Editing a nanobody against a DUF7736 protein from Kitasatospora

The target was a DUF7736 domain-containing protein from Kitasatospora, possibly a single domain of it. The site spanned helices and loops carrying acidic, basic and hydrophobic side chains. All structures and binding outcomes here were predictions from modelled complexes, not measurements.

Target sequence: MTTRVFPLADILSVTTEKLLSRRRMDGVADLLNWMTGDRLEIWQMLRASDECEAALVQQHPFLAGLKPPQAPDRAELYAWLVEAERVHGEQLEVAALTNWVSQDPAVELLDRIHLAKLAVQECP

Starting nanobody: QVQLVESGGGLVQAEGSLRLSCLVSGDVLSLYPVGWYRQAPGKQREFVARISYTGRIKYADSVRGRFTISKDNSKKTLYLQMGSLQPEDTAVYYCRLGKWEAYWGQGTQVTVSS

A model of the two together, with the target as the first chain:
């Protein structure tokens, strides 16, 4: 089974709602592209994030309980991150998803917009 | 520019119910994760409930079983049905749209009297 090492901060950016990656969205994109085997556009990353979150928790169960403060200032959030890295390590091995469904980015965007409009369709 | 407008807050007695609404401008409600947060006086804002992009729902432990999050894409509205309200639920409730970058509403006050 092939794995690649990623910073814990990149992984926590997927498993939480905080952008903790020191590479910001570049780190998130790198992780999600690796796990999906795909070249995701920004609007595809939310679906990928949902599916990758579950897989990351399955691969590293401690992630399920690793929650940042809800509304920290920047210093509090960074202190929390540093403590998490001290306890759990700064890097983890990550395996790719086995069940990712690749979709053309333009098709995926149009399908989501179309489905949203069909959900409101009652009469023209 | 996405705008979020909460409504439905107010004063209610303990054990009462309220339904909060969050109207989202544009056709974007189905394109982002959405959720509710709250901030009590003197406390930090805390997570209440969210619906992920793919539709998974999570609740804070303190509200599980009492609150229900839902959305209606046709009405561009996110809802929070709050039941069995207690004084400790008193807070300003905010809706949030997005994950890494998010939009916030202005908040609506919920006050639960004993």
């Amino acid at each position: 089974m092939t794995t690649r090492v990623f910073p814990l901060a990149d992984i926590l950016s997927v498993t939480t709602e905080k952008l903790l990656s020191r590479r910001r969205m570049d780190g998130v994109a790198d992780l999600l592209n690796w796990m999906t085997g795909d070249r995701l556009e920004i609007w595809q990353m939310l679906r990928a994030s949902d599916e990758c979150e579950a897989a990351l928790v399955q691969q590293h169960p401690f992630l399920a309980g690793l929650k940042p403060p809800q509304a920290p200032d920047r210093a509090e959030l960074y202190a929390w991150l540093v403590e998490a890295e001290r306890v759990h390590g700064e890097q983890l091995e990550v395996a790719a998803l086995t069940n990712w469904v690749s979709q053309d980015p333009a098709v995926e965007l149009l399908d989501r917009i179309h489905l949203a409009k069909l959900a409101v369709q009652e009469c023209p | 520019q996405v705008q979020l407008v909460e409504s439905g807050g107010g004063l209610v007695q303990a054990e009462g119910s309220l339904r909060l609404s969050c109207l989202v401008s544009g056709d974007v409600l189905s394109l982002y994760p959405v959720g509710w947060y709250r901030q009590a006086p003197g406390k930090q804002r805390e997570f209440v409930a969210r619906i992920s992009y793919t539709g998974r729902i999570k609740y804070a432990d303190s509200v599980r079983g009492r609150f229900t999050i839902s959305k209606d894409n046709s009405k561009k509205t996110l809802y929070l049905q709050m039941g069995s309200l207690q004084p400790e639920d008193t807070a300003v409730y905010y809706c949030r749209l997005g994950k890494w970058e998010a939009y916030w509403g202005q908040g609506t006050q919920v006050t639960v009297s004993s």

Numbering is sequential along each chain, not an antibody scheme. Every edit was on the binder, and each mutant was compared with the template, the best design up to that point.

The first mutant was Y32V in CDR1, where the tyrosine lay against target L46. Predicted binding stayed about level, and the template was kept. Valine only grazed L46, suggesting that the ring's contact had contributed little.

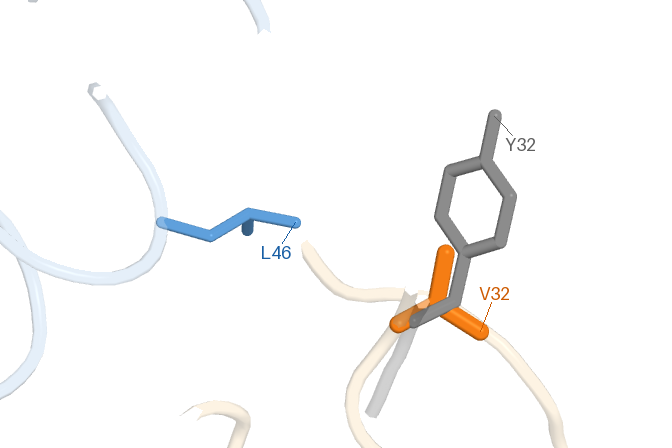
Y32V beside target L46, with the old side chain gray, the new one orange and target residues blue. Throughout, dashed lines are the polar contacts of just the one model drawn; the discussion ignores those that don't recur across predictions.

Next came L31F+T54S. In CDR1, L31 rested on target R112; in CDR2, T54 touched target R47 and hydrogen-bonded to D50. Our calculations indicated that the pair favored complex formation, and it became the template. F31 reached beyond R112 to target I113 and A116, while S54 kept the bonds to D50. The wider hydrophobic contact was a plausible cause, though this mutant could not separate the edits.

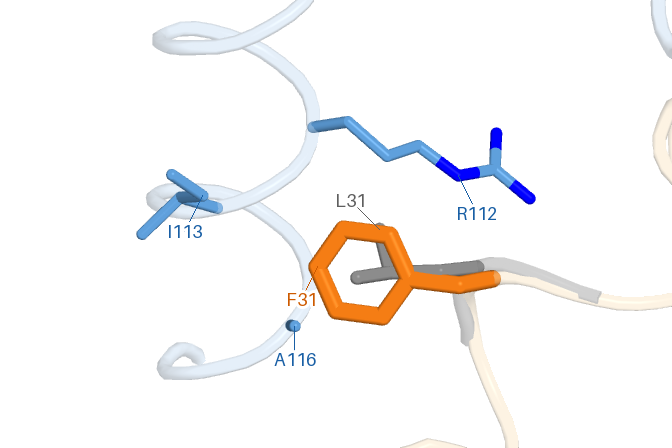
L31F with target R112, I113 and A116.

K99F replaced a CDR3 lysine that touched target L46 and hydrogen-bonded to S49 and the V14 backbone. Modelled binding was greatly diminished. The phenylalanine lay against target T16 and E17 instead, and binder P33 and W100 lost touch with L46 and M45, respectively. This spot probably needed a flexible hydrogen-bond donor, which a phenyl ring cannot supply.

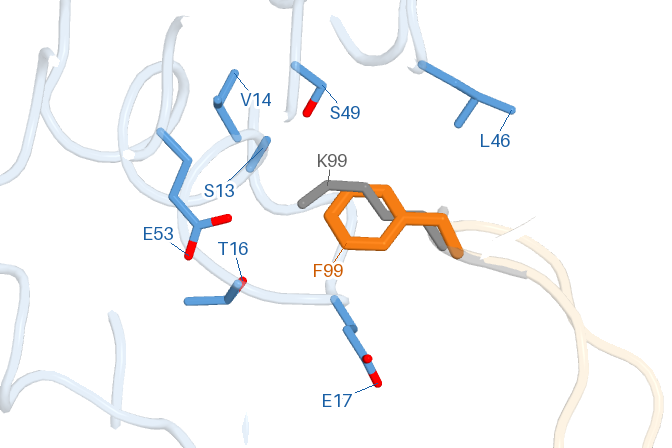
K99F among target V14, T16, E17, L46 and S49.

In P33D+R50K+R96H, the CDR1 proline had leaned on target L46, R50 in CDR2 had brushed E17, and R96 in CDR3 had formed a salt bridge with E17. The complex was likely far looser than with the template. No reliable binding mode emerged. A carboxylate beside leucine could have been costly, as could a short, mostly neutral histidine facing glutamate.

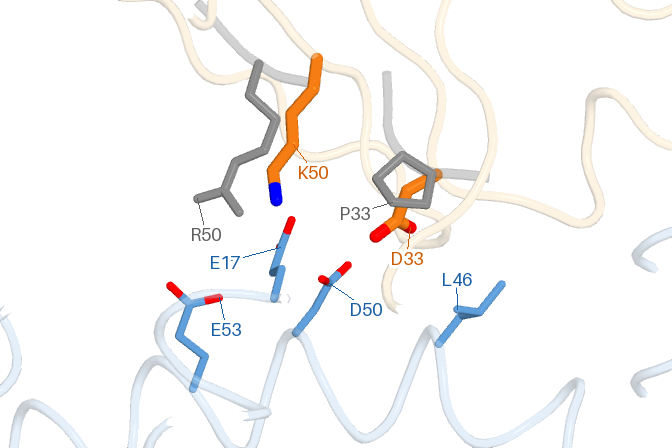
P33D and R50K with target E17, L46, D50 and E53.

S52N changed a CDR2 serine that hydrogen-bonded to target D50. Predicted binding went up, and this mutant became the template. Asparagine sat against D50 without that hydrogen bond, so the contacts did not readily explain the gain.

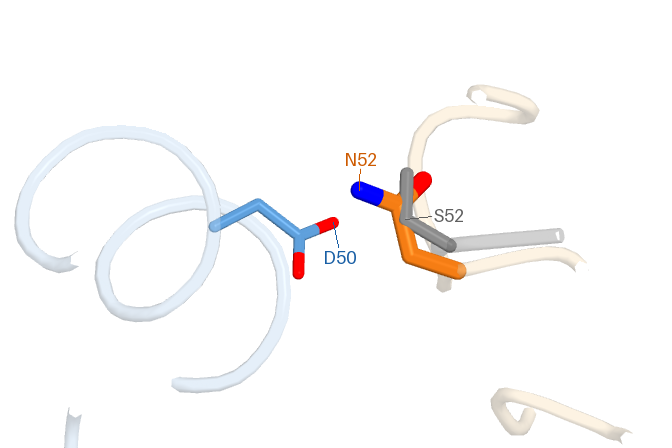
S52N beside target D50.

F31L restored the original leucine where phenylalanine touched target R112 and I113. Calculations indicated that it disfavored complex formation. Leucine reached only R112, and binder S30 lost contact with target A116. This single edit supported the idea that the larger ring covered the helix surface better.

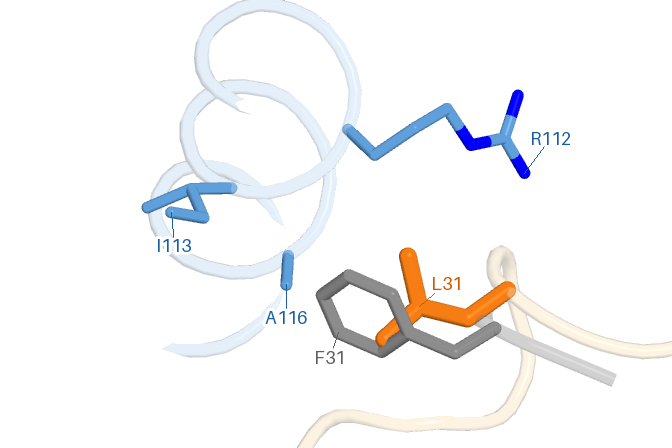
F31L with target R112, I113 and A116.

R96W+W100S changed two CDR3 residues. R96 paired with target E17, while W100 nestled among target L19, M25, V28, M45 and L46 and hydrogen-bonded to the S13 backbone. Predicted binding was severely reduced. The mutant could not be placed with confidence. Serine would leave the hydrophobic pocket largely empty, and tryptophan at 96 could not form a salt bridge; either might have been responsible.

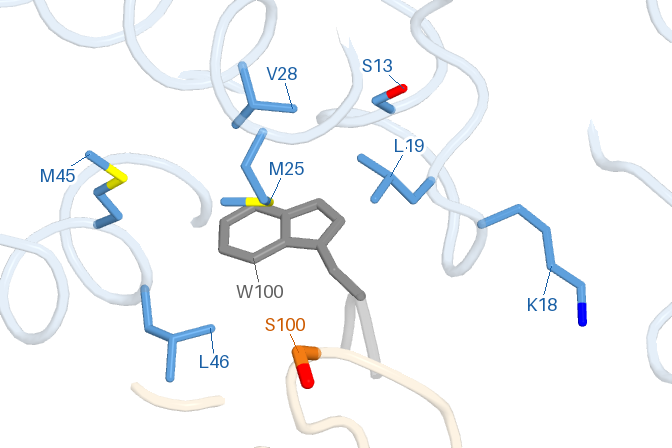
W100S, with the mutant overlaid on the template's pose, among target S13, L19, M25, V28, M45 and L46.

F31D+S54D+R56N altered the ring on target R112 and I113, the serine bonded to D50, and a CDR2 arginine that only skimmed D50. The resulting complex was likely much weaker than the template's. Its arrangement was too uncertain to read. Aspartate at 54 would plausibly repel D50, and aspartate at 31 would give up hydrophobic cover.

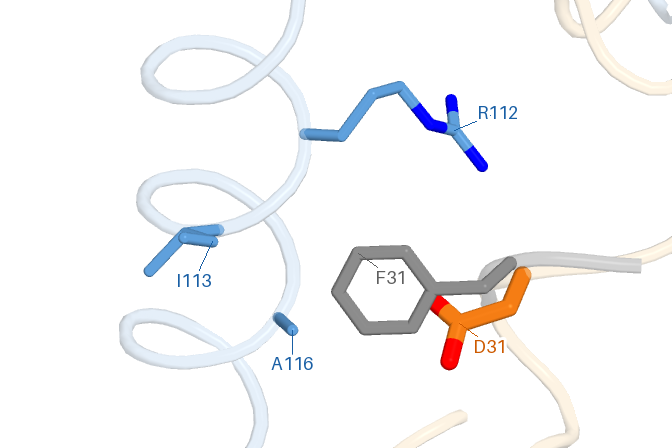
F31D with target R112, I113 and A116.

R50Y replaced an arginine that, in this template, formed a salt bridge with target E17. Predicted binding stayed roughly where it was, and the template stood. Tyrosine made no consistent target contact. The bridge seemed dispensable, perhaps because binder R96 and Y37 already engaged E17.

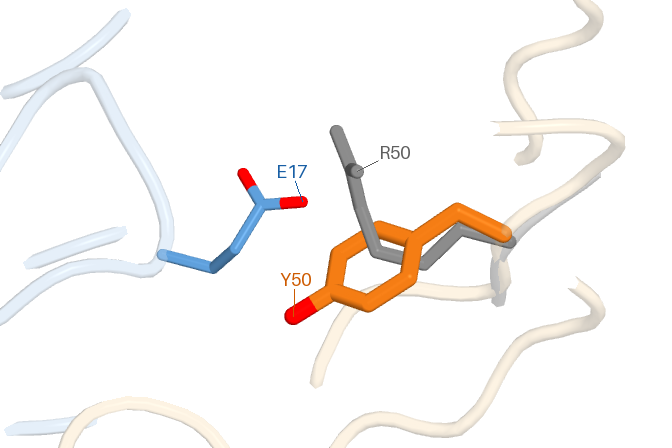
R50Y near target E17.

In N52K+R96S, the asparagine had rested on target D50, and the arginine had held E17 through both its side chain and backbone. Calculations indicated that the pair worked against complex formation. K52 stayed on D50 and added a salt bridge to target E53, and binder W100 gained a backbone bond to E17. However, S96 made no lasting contact, and binder Y37 lost its bond to E17. The new interactions apparently did not compensate for those lost.

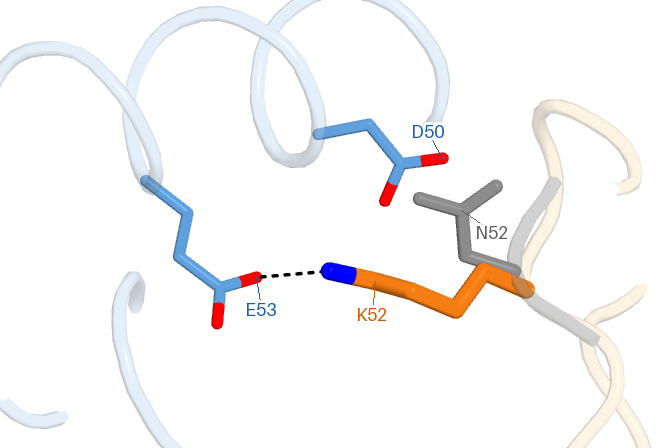
N52K with target D50 and E53.

F31L+Y32P+R56P changed the ring on target R112 and I113, along with residues in faint contact with L46 and D50. Modelled binding was sharply diminished. None of the new residues held the target, and binder S30 and Y53 lost their backbone bonds to R112. Leucine alone had done less harm, so the prolines probably added to it by constraining the loops.

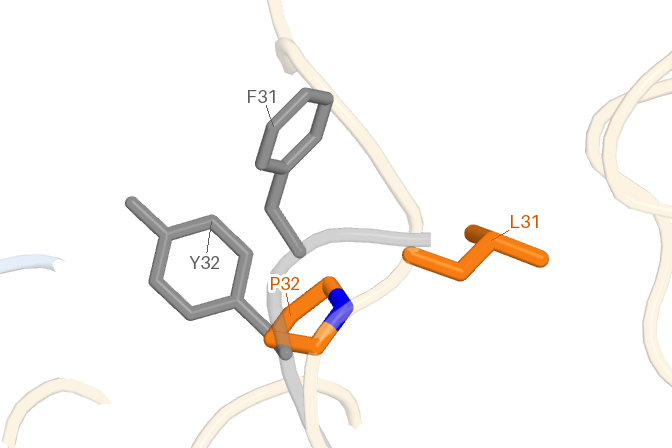
F31L and Y32P, with the template overlaid on the mutant's pose and no target residue near enough to draw.

R96W+K99S replaced the arginine paired with target E17 and the lysine touching L46 and the V14 backbone. This complex was likely far less stable than the template's. No dependable pose was found. Stripping two long, positive side chains from CDR3 probably left E17 and the nearby backbone poorly partnered.

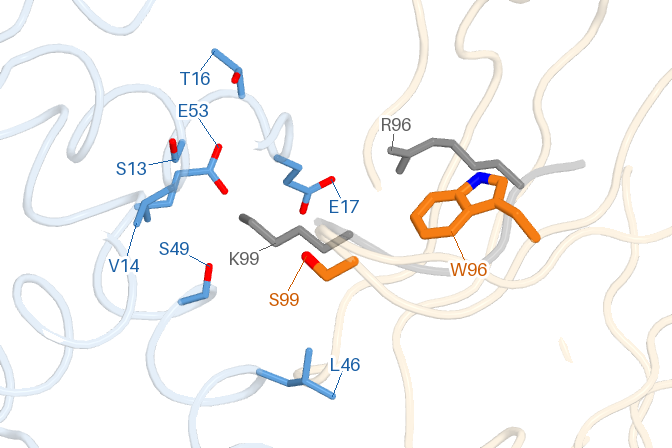
K99S and R96W with target V14, E17, L46 and S49.

F31D+Y53I changed the ring on target R112 and I113 and a CDR2 tyrosine that spanned L46, R47 and R112. Predicted binding dropped steeply. The nanobody settled differently, with D31 touching only R112 and I53 only L46, although binder R56 gained a salt bridge to D50. The two rings had probably provided a breadth of contact that smaller residues could not match.

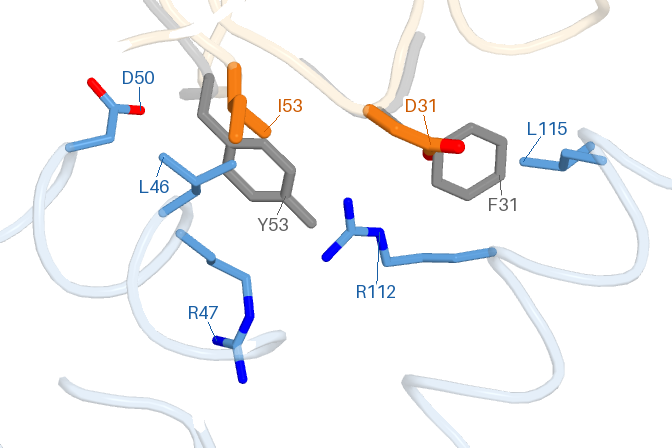
Y53I and F31D with target L46, R47, D50 and R112, the template overlaid on the mutant's pose.

In S30A+R50Y+R56N, the CDR1 serine had touched target A116 and bonded to R112 through its backbone, R50 had bridged to E17, and R56 had scarcely reached D50. Calculations indicated that the combination favored complex formation, and it became the template. A30 kept the serine's contacts, Y50 grazed target E53, and N56 had no regular partner. Binder framework residues joined in: K71 made a backbone bond with target Q121, D72 met A119, and N73 met A116. This broader footprint may have explained the gain. R50Y alone had been about neutral, but no single edit could be credited.

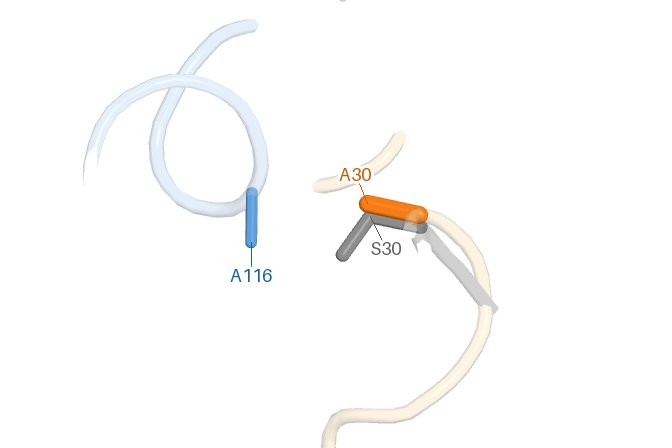
S30A beside target A116.

F31Y+N56S added a hydroxyl to the ring on target R112, I113 and A116 and shortened an asparagine with no stable contact. Predicted binding was greatly weakened. Y31 touched the same residues and S56 remained unengaged, but binder D72 and N73 lost their contacts. The hydroxyl might have disturbed the fit, though the contacts did not fully account for so large a loss.

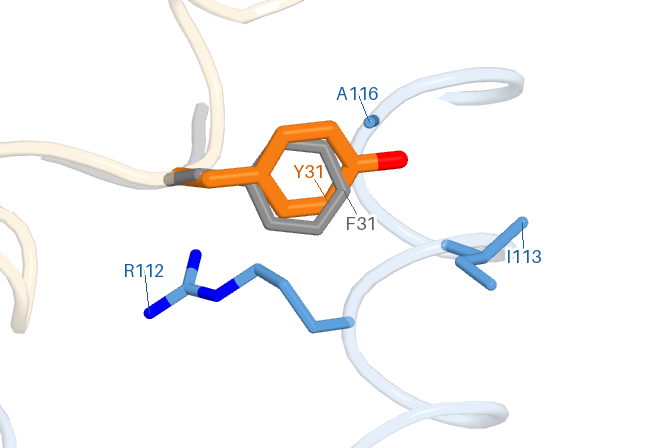
F31Y with target R112, I113 and A116.

A30V+S54P+G55P changed the alanine at target R112 and A116, the serine bonded to D50, and an adjacent CDR2 glycine with no steady partner. The complex was likely much looser than with the template. The nanobody moved, bringing V30 to target I113 and P54 to R112, while F31 left both for L109. Proline has neither a backbone NH nor a hydroxyl to offer D50, and two in succession probably distorted the turn.

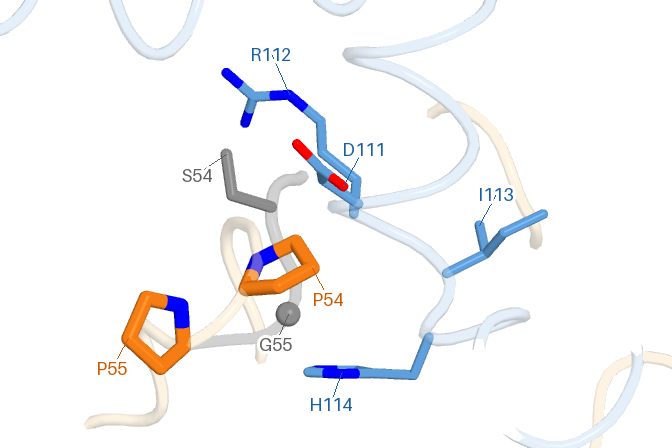
S54P and G55P near target D111, R112, I113 and H114, the template overlaid on the mutant's pose.

The best design overall was the S30A+R50Y+R56N mutant, which also carried L31F, T54S and S52N. It was predicted to bind far better than the start, with a confidently modelled interface.

Final nanobody: QVQLVESGGGLVQAEGSLRLSCLVSGDVLAFYPVGWYRQAPGKQREFVAYINYSGNIKYADSVRGRFTISKDNSKKTLYLQMGSLQPEDTAVYYCRLGKWEAYWGQGTQVTVSS

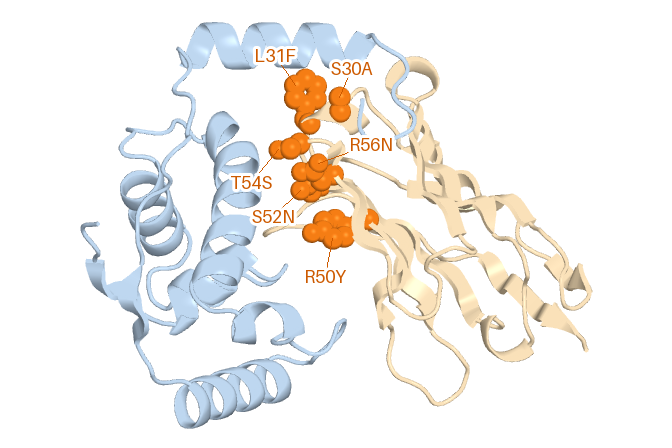
The final complex, with the target pale blue, the binder pale orange and side chains differing from the start as orange spheres.

The predictions favored a binder whose CDR3 combined hydrophobic bulk with positive charge: W100 in the pocket around target L19, M25, V28 and M45, R96 paired with E17, and K99 donating hydrogen bonds to S49 and the V14 backbone. Of these, only K99 was tested alone. They also favored phenylalanine at binder 31 over target R112, I113 and A116, and tyrosine at 53 across L46, R47 and R112. Target D50 was best met by neutral polar residues, asparagine at 52 and a small hydroxyl-bearing residue at 54. Alanine at 30 was compatible with added framework contacts around target A116 to Q121, while the tyrosine at 32 and the arginines at 50 and 56 were replaceable.

The predictions argued against a smaller residue at 31 or phenylalanine at 99. Combinations that removed R96, W100 or Y53, or put aspartate or proline into CDR1 or CDR2, also fared poorly, as did the one with tyrosine at 31. New salt bridges did not rescue predicted binding when established contacts were lost.